# Tuning a nanobody against a gamma carbonic anhydrase family protein

The surface this nanobody covers is a helix near the target's C-terminus, together with neighbouring strands and loops. The target is a gamma carbonic anhydrase family protein from Chloroflexota. All structures and binding outcomes here come from computation, not from measurement.

Target sequence: MPRIADSTLVSETAYVIGDVEIGENSSVWHGAVIRGDLGEGQIGAGMRIGSGTHIEDNAVVHSATAIGNNVVIGHGAVVEAFKVGDNVLIGNNATLMATSEVGNFCVVAAGAVVLPGMRIPDRSFVVGAPAQIKGEVSAEHIEHMRLTRSLMAALAEEYKKDRSPVQRPE

Starting nanobody: QVQLQESGGGLVQPGGSLRLSCAASGSTFSTLPMGWYRQAPGKQRELVAAISSSGVKAYADSVKGRFTISRDNAKNTVYLQMNSLKPEDTAVYYCTAFDEETGDSYWGQGTQVTVSS

This is the structural model for those sequences.
């Protein structure tokens, strides 16, 4: 059974199942799927997602993935990575394949494909399919990641307060 | 490529108002989240306000209720209306845009705002 902090928004159309923990002030958006497949008494299995982390529409987070704090997982991204660090931007439709690892303060560009076993060091700016390190993440990139998270947090607060009138119960 | 140009800075007394403008050139302005950052001497750059392509707005706690960010996509321009200005608001203000698809960041040269008696 998922354990999700009270301050975290979970969309009515998101599907969160299994051994999943989500920290404070995160958000899980429409159609997102988070699967903690080994919640049936298996030790060390499951999904741990930090605080201030935002999982956008239709993203998929699967397997025993550790995802840090202050991460944005863009629309339609697929995250099967073993580990994603803190302060990471994963662009729209990016794929982090099983057993890959992404360090802290990284940007994975939209549409990038991080192959199995690939290890992305801290502060890497990554593009392409297959993914390649294009350069270092600058202080300016880090501030843009903060800008993005601030907008996601603001939108999540609007949803929690207003119960958007365009959403209808079935 | 996006180029950003700020204007509207200047010297103002405490309690006064200024309106900053950020004109963008480039074909993708309407699709980019935009923001205003500021940097006071000897301090780190900090987020002041942000606005998404769809108009969602976020503000630093220190400016909530006093500053308003807006955008006019027809003019490729982002605005920061700054009311009830305080000496603590003295800084260089930078307009910024971020291309989420490429990870590229765009910054203006900055405009000085000075709040002093």
């Amino acid at each position: 059974m998922p354990r999700i902090a009270d301050s975290t928004l979970v969309s009515e159309t998101a599907y969160v199942i299994g051994d999943v923990e989500i920290g404070e002030n995160s958000s899980v958006w429409h159609g997102a799927v988070i699967r903690g497949d080994l919640g049936e008494g298996q030790i060390g299995a499951g999904m741990r997602i930090g605080s201030g982390t935002h999982i956008e529409d239709n993203a998929v987070v699967h397997s025993a993935t550790a995802i840090g704090n202050n991460v944005v997982i863009g629309h339609g991204a697929v995250v099967e990575a073993f580990k994603v660090g803190d302060n990471v931007l994963i662009g729209n439709n990016a794929t982090l394949m099983a057993t890959s690892e992404v360090g802290n303060f990284c940007v994975v560009a939209a549409g990038a494909v991080v192959l199995p076993g690939m290890r992305i060091p801290d502060r890497s700016f990554v593009v392409g399919a297959p993914a390649q390190i294009k350069g270092e993440v600058s202080a300016e990139h880090i501030e843009h990641m903060r800008l993005t998270r601030s907008l996601m947090a603001a939108l999540a607060e609007e949803y929690k307060k207003d119960r958007s009138p365009v959403q209808r119960p079935e | 490529q996006v180029q950003l140009q700020e204007s509207g800075g200047g010297l103002v007394q405490p309690g006064g108002s200024l309106r900053l403008s950020c004109a963008a050139s480039g074909s993708t302005f309407s699709t980019l989240p935009m923001g205003w950052y500021r940097q006071a001497p000897g301090k780190q750059r900090e987020l002041v306000a942000a606005i998404s392509s769809s108009g969602v707005k976020a503000y630093a706690d220190s400016v909530k209720g006093r500053f308003t960010i807006s955008r006019d996509n027809a003019k490729n321009t982002v605005y920061l209306q700054m009311n009830s200005l305080k000496p603590e608001d003295t800084a260089v203000y930078y307009c910024t845009a971020f291309d989420e698809e490429t990870g590229d960041s765009y910054w203006g040269q900055g405009t000085q705002v000075t709040v002093s008696s």

Residues are numbered sequentially along each chain, without an antibody numbering scheme. Every mutation is in the nanobody, and each mutant is built on and compared with the parent sequence, meaning the best design so far.

## 1. Ala58Gly/Gly103Asn

If you make Ala58Gly/Gly103Asn, predicted binding drops sharply. In the parent, CDR2's Ala58 rests on target Ser150 and Leu151, while the backbone of CDR3's Gly103 hydrogen-bonds to target His141. The mutant has no reliable pose. Losing a methyl group at 58 or adding bulk at 103 could be responsible.

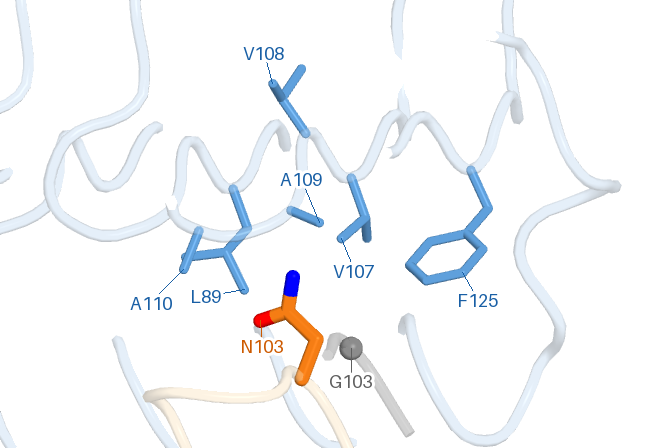
Gly103Asn near target Leu89, Val107 and Phe125, with the old side chain gray, the new one orange and target residues blue. Here and below, any dashes link polar atoms that lie close in one sampled model; the text follows the consensus of the predictions, so the two can differ.

## 2. Ala97Ile/Glu101Met

The model says Ala97Ile/Glu101Met weakens the interface. In CDR3, Met101 packs against target Ala110, which glutamate only grazed, and nanobody Val56 picks up target Ala154. However, Ile97 loses alanine's backbone hydrogen bond to target His144, suggesting that the added nonpolar contact does not pay for disturbing the loop's base.

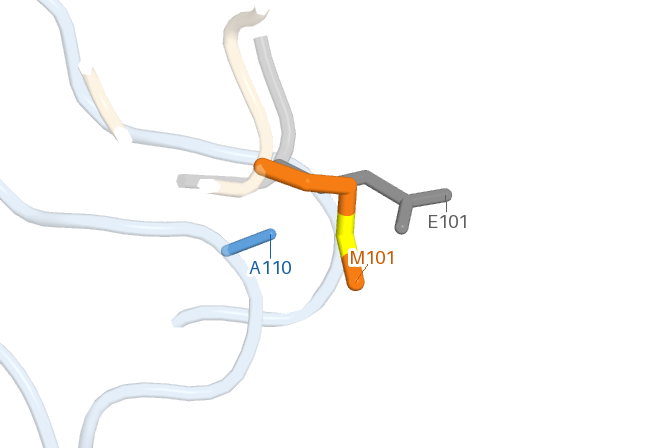
Glu101Met beside target Ala110.

## 3. Ala50Ser/Ser52Thr

The predicted effect of Ala50Ser/Ser52Thr on binding, judged against the parent sequence, is a large reduction. Both CDR2 residues originally touch target Leu151, and Ala50 also meets target Leu147. The mutant cannot be placed with confidence. A hydroxyl at 50 may suit these leucines poorly, though the branched threonine could also interfere.

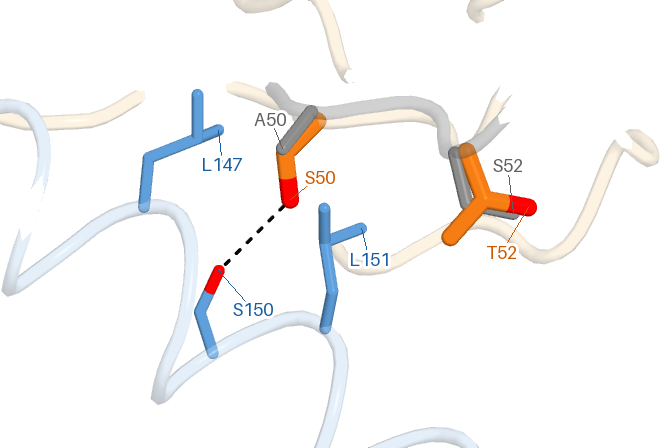
Ala50Ser/Ser52Thr with target Leu147, Ser150 and Leu151.

## 4. Glu101Trp/Gly103Ala/Ser105Tyr

Make Glu101Trp/Gly103Ala/Ser105Tyr, and expected binding falls steeply. In the parent, these CDR3 positions respectively brush target Ala109 and Ala110, hydrogen-bond to target His141, and lie against target His144. No dependable pose emerges. The large aromatic rings might crowd the loop, but the mutations cannot be judged separately.

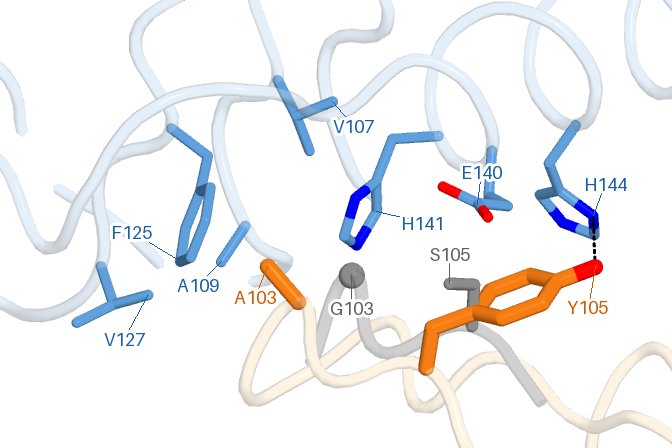
Gly103Ala/Ser105Tyr near target Phe125, Glu140, His141 and His144.

## 5. Ile51Phe/Ser105Thr

According to the model, Ile51Phe/Ser105Thr greatly weakens the interface. CDR2's Ile51 hardly reaches target Leu151, while Ser105 sits on target His144. The mutant's pose is uncertain, so contacts offer no explanation. Position 51 usually points into a nanobody's core, where phenylalanine might distort CDR2.

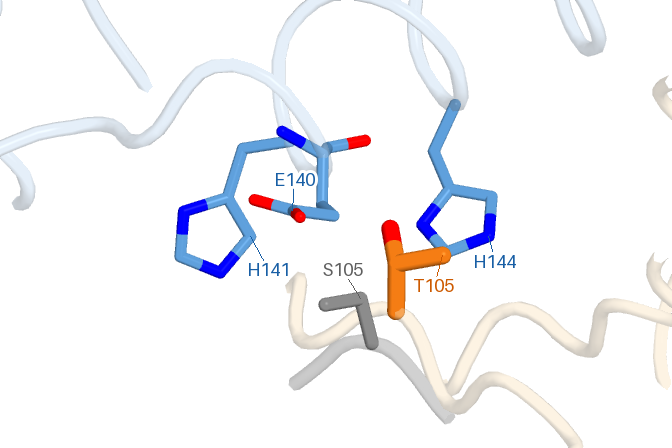
Ser105Thr, overlaid on the parent's pose, with target Glu140, His141 and His144.

## 6. Ala58Ile/Glu100Arg

For Ala58Ile/Glu100Arg, the predicted effect on binding is an improvement. Ile58 covers target Ser150 and Leu151, as alanine did, with a larger nonpolar side chain. In CDR3, Glu100 had only fleeting contacts, whereas Arg100 forms a salt bridge with target Glu56 and a hydrogen bond with target Asn92.

Charge pairing and fuller packing plausibly outweigh the losses, which include nanobody Ala97's hydrogen bond to target His144. Both mutations enter the parent sequence.

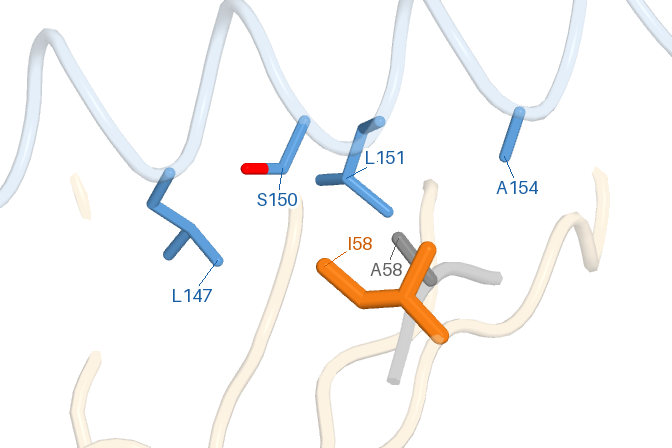
Ala58Ile among target Leu147, Ser150, Leu151 and Ala154.

## 7. Val56Ile/Arg100Thr

If you introduce Val56Ile/Arg100Thr, predicted binding goes down. CDR2's Ile56 keeps valine's contacts with target Ala154 and Leu155 and extends to target Glu158. Thr100, short and uncharged, gives up arginine's bonds to target Glu56 and Asn92, which seems the likelier cause.

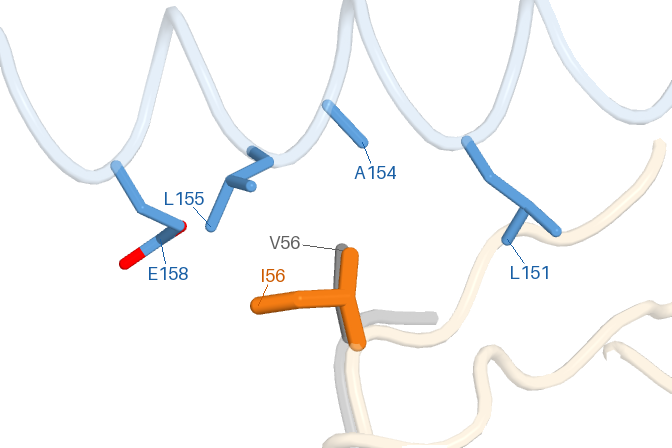
Val56Ile with target Leu151, Ala154, Leu155 and Glu158.

## 8. Ile51Phe/Phe98Glu

The model indicates that Ile51Phe/Phe98Glu severely weakens the interface. CDR3's Phe98 lies against target His144 in the parent, and the mutant finds no convincing pose. Burying a charge in place of that ring could be costly. Yet Ile51Phe, on the fringe of target Leu151, also featured in mutant 5, so either change may be responsible.

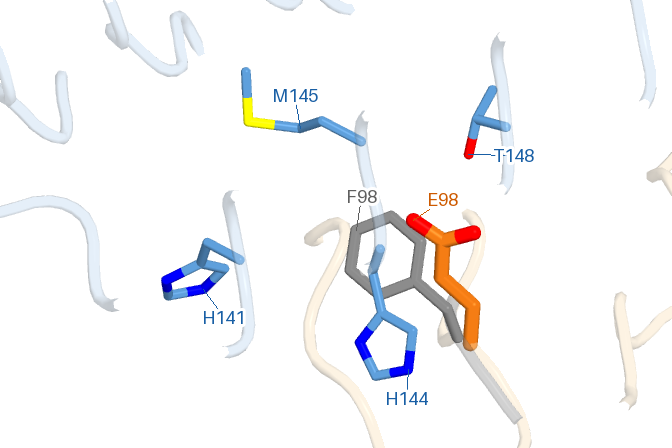
Phe98Glu, overlaid on the parent's pose, near target His141, His144, Met145 and Thr148.

## 9. Glu101Asn/Ser105Ile

Against the parent sequence, the computed effect of Glu101Asn/Ser105Ile is stronger binding. Glu101 had hydrogen-bonded to target Asn92, while Asn101 nestles against target Ala110 with a backbone-to-backbone hydrogen bond. Ile105 trades serine's hydrogen bond to target His144 for packing across target Glu140, Glu143 and His144.

Even charged residues have nonpolar stems, and isoleucine appears to exploit them. Nearby hydrogen bonds also rearrange, so the credit cannot be divided. Both mutations carry forward.

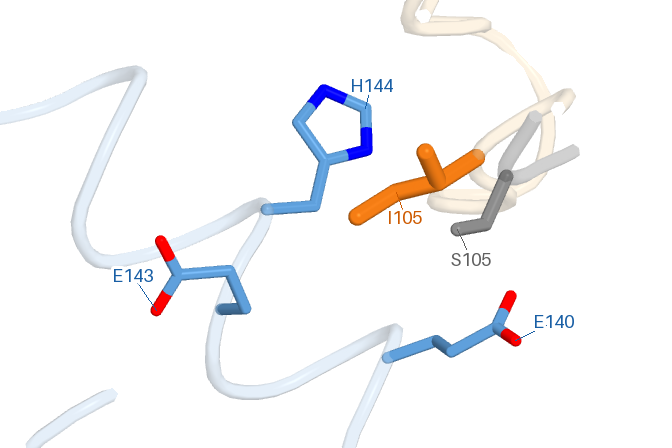
Ser105Ile with target Glu140, Glu143 and His144.

## 10. Arg100Ser/Ile105Val

With Arg100Ser/Ile105Val in place, predicted binding declines. Ser100 loses the salt bridge to target Glu56 and the packing against target Thr148. Val105, a carbon shorter than isoleucine, retains target Glu140 but lets go of Glu143 and His144. Reach seems to matter at both positions.

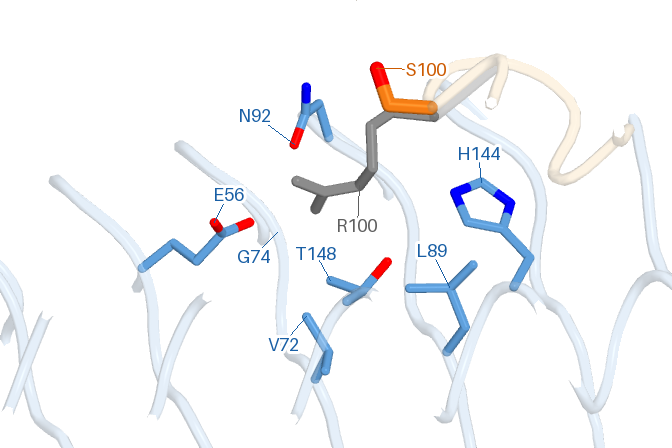
Arg100Ser near target Glu56, Asn92, His144 and Thr148.

## 11. Val56Met/Ile58Gly

The model says Val56Met/Ile58Gly weakens the interface considerably. Met56 only skims target Leu155, where valine packed against both Ala154 and Leu155, and Gly58 has no side chain to cover target Ser150 and Leu151. The nanobody shifts, and its Tyr37 loses a hydrogen bond to target Glu143. These CDR2 contacts probably help hold the whole binder in register.

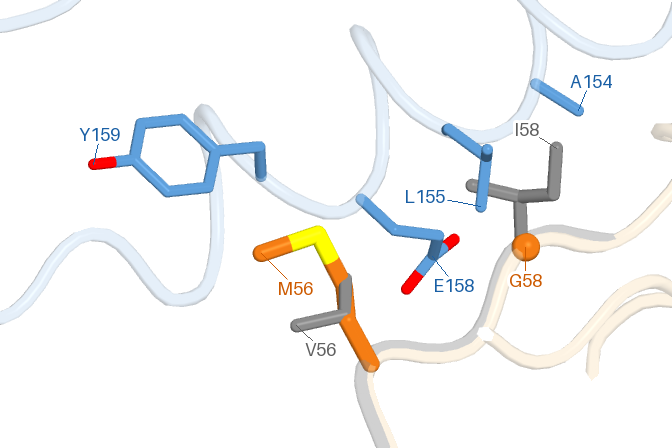
Val56Met/Ile58Gly, with the parent overlaid on the new pose, near target Ala154, Leu155, Glu158 and Tyr159.

## 12. Ser54Gly/Asp99Asn/Gly103Ala

The effect of Ser54Gly/Asp99Asn/Gly103Ala on modelled binding is an improvement. CDR2 position 54 has no lasting contact before or after, and CDR3's Asn99 drops aspartate's faint touch on target His144. Ala103 packs against target Phe125, and its backbone hydrogen bond moves from target His144 to His141. Nanobody Thr96 regains a hydrogen bond to target His144.

The new methyl group is the most visible explanation, though the other mutations could shape the loops. Gly103Ala was also in mutant 4, a reminder that a combination's outcome need not describe each member. All three mutations are kept.

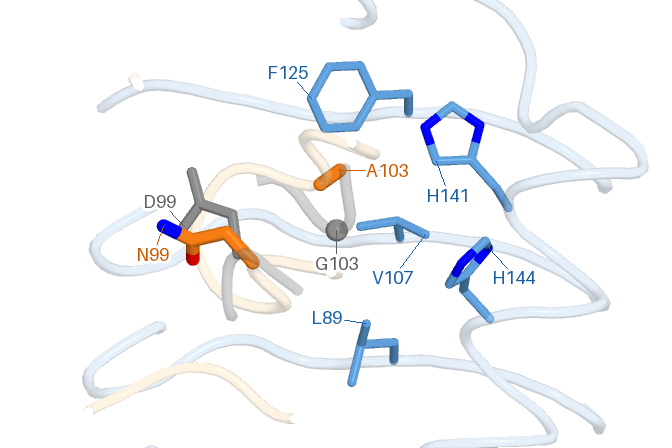
Gly103Ala/Asp99Asn with target Leu89, Val107, Phe125, His141 and His144.

## 13. Ile58Phe/Arg100Phe

If you make Ile58Phe/Arg100Phe, predicted binding falls sharply. Phe58 keeps target Ser150 but loses isoleucine's contacts with Leu147 and Leu151. Phe100 spreads over a patch including target Val72, Leu89 and Thr148, yet cannot replace arginine's bonds to target Glu56 and Asn92. Broad contact apparently does not compensate for the lost charge pairing and poorer fit on the helix.

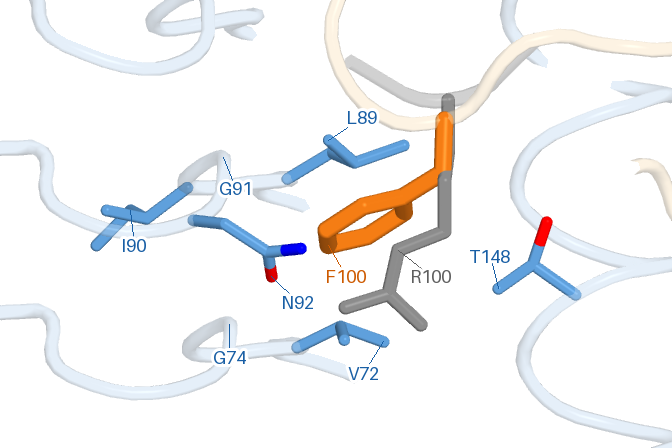
Arg100Phe among target Val72, Gly74, Leu89, Asn92 and Thr148.

## 14. Ala50Leu/Lys57Phe

In the model, Ala50Leu/Lys57Phe substantially weakens the interface. Leu50 touches the same target leucines as alanine, Leu147 and Leu151, while its CDR2 neighbour Phe57 loses lysine's slight contact with target Ala154. Further away, nanobody Thr96 and Arg100 lose hydrogen bonds to target His144 and Asn92, respectively. Leucine may act as a wedge, although an effect of Phe57 cannot be excluded.

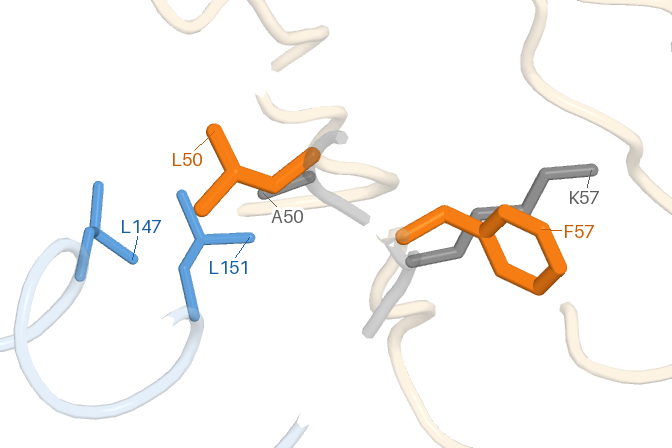
Ala50Leu/Lys57Phe with target Leu147 and Leu151.

## 15. Thr31Ile/Pro33Ile

Judged against the parent sequence, the predicted effect of Thr31Ile/Pro33Ile is better binding. In CDR1, position 31 makes no stable contact with either side chain. Pro33 scarcely reaches target Leu151, but Ile33 packs against target Leu147, Thr148 and Leu151. Covering this largely nonpolar patch probably drives the gain, despite CDR3 losing contacts with target Asn92. Both mutations join the parent sequence.

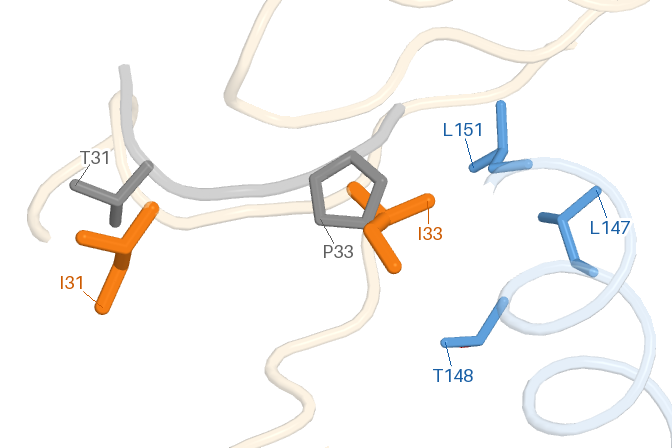
Pro33Ile/Thr31Ile with target Leu147, Thr148 and Leu151.

## 16. Ile58Asn/Ile105Ser

Make Ile58Asn/Ile105Ser, and computed binding goes far down. Asn58 retains only a trace of the packing on target Ser150 and Leu151. Ser105 still touches target His144 and hydrogen-bonds to Glu140, but no longer packs against Glu140 and His141. Framework Arg45 also loses its salt bridge to target Glu140. The new hydrogen bond seems a poor exchange for both isoleucines.

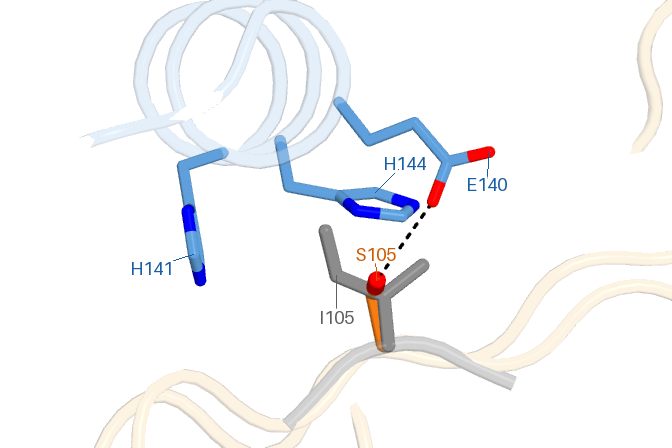
Ile105Ser with target Glu140, His141 and His144.

## 17. Ile33Asn/Phe98Leu

The model says Ile33Asn/Phe98Leu strongly weakens the interface. Asn33 keeps target Leu151 but releases Leu147 and Thr148, while Leu98 keeps target His144 but not Leu89. The salt bridge between nanobody Arg45 and target Glu140 disappears too. A more polar residue at 33 and a smaller one at 98 likely leave the central nonpolar surface poorly covered.

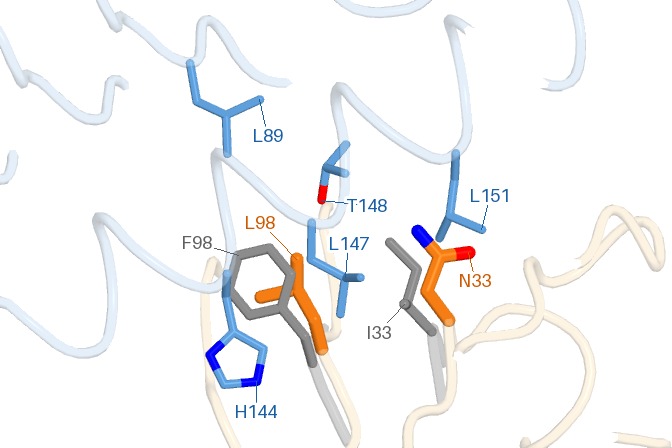
Ile33Asn/Phe98Leu with target Leu89, His144, Leu147, Thr148 and Leu151.

## What this target wants from a binder

The best design is mutant 15, which combines Thr31Ile, Pro33Ile, Ser54Gly, Ala58Ile, Asp99Asn, Glu100Arg, Glu101Asn, Gly103Ala and Ser105Ile. It has a confidently modelled interface and is predicted to bind far better than the starting nanobody.

Final nanobody: QVQLQESGGGLVQPGGSLRLSCAASGSTFSILIMGWYRQAPGKQRELVAAISSGGVKIYADSVKGRFTISRDNAKNTVYLQMNSLKPEDTAVYYCTAFNRNTADIYWGQGTQVTVSS

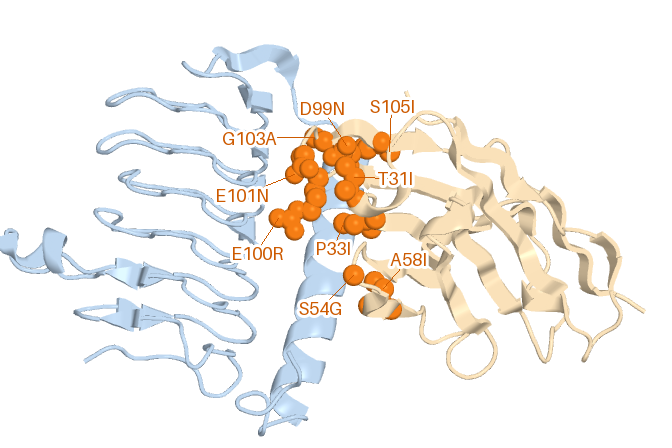
The final complex, with the target pale blue, the nanobody pale orange and side chains that differ from the start as orange spheres.

The predictions favor closely fitted nonpolar cover for the helix face running from target Leu147 to Leu155. The nanobody supplies isoleucines at 33 and 58, a small alanine at 50 and valine at 56, supported by Leu47 and Ser52. Around target His144, they favor Phe98, which also reaches target Leu89, and Ile105, which also covers target Glu140 and His141.

Polar contacts complete the modelled interface. A long, positive arginine at 100 pairs with target Glu56, Asn101 meets target Asn92 and Ala110, and Thr96 hydrogen-bonds to target His144. A compact Ala103 fits against target Phe125. Framework Tyr37, Arg45 and Trp107, never varied here, engage target Glu140, Glu143 and His144.

The predictions argue against removing Arg100, shrinking the side chains at 98 and 105, putting polar residues against the helix leucines, or adding bulk at 50, 51 or beyond isoleucine at 58. Because every mutant changes several positions, these preferences are inferences from combinations.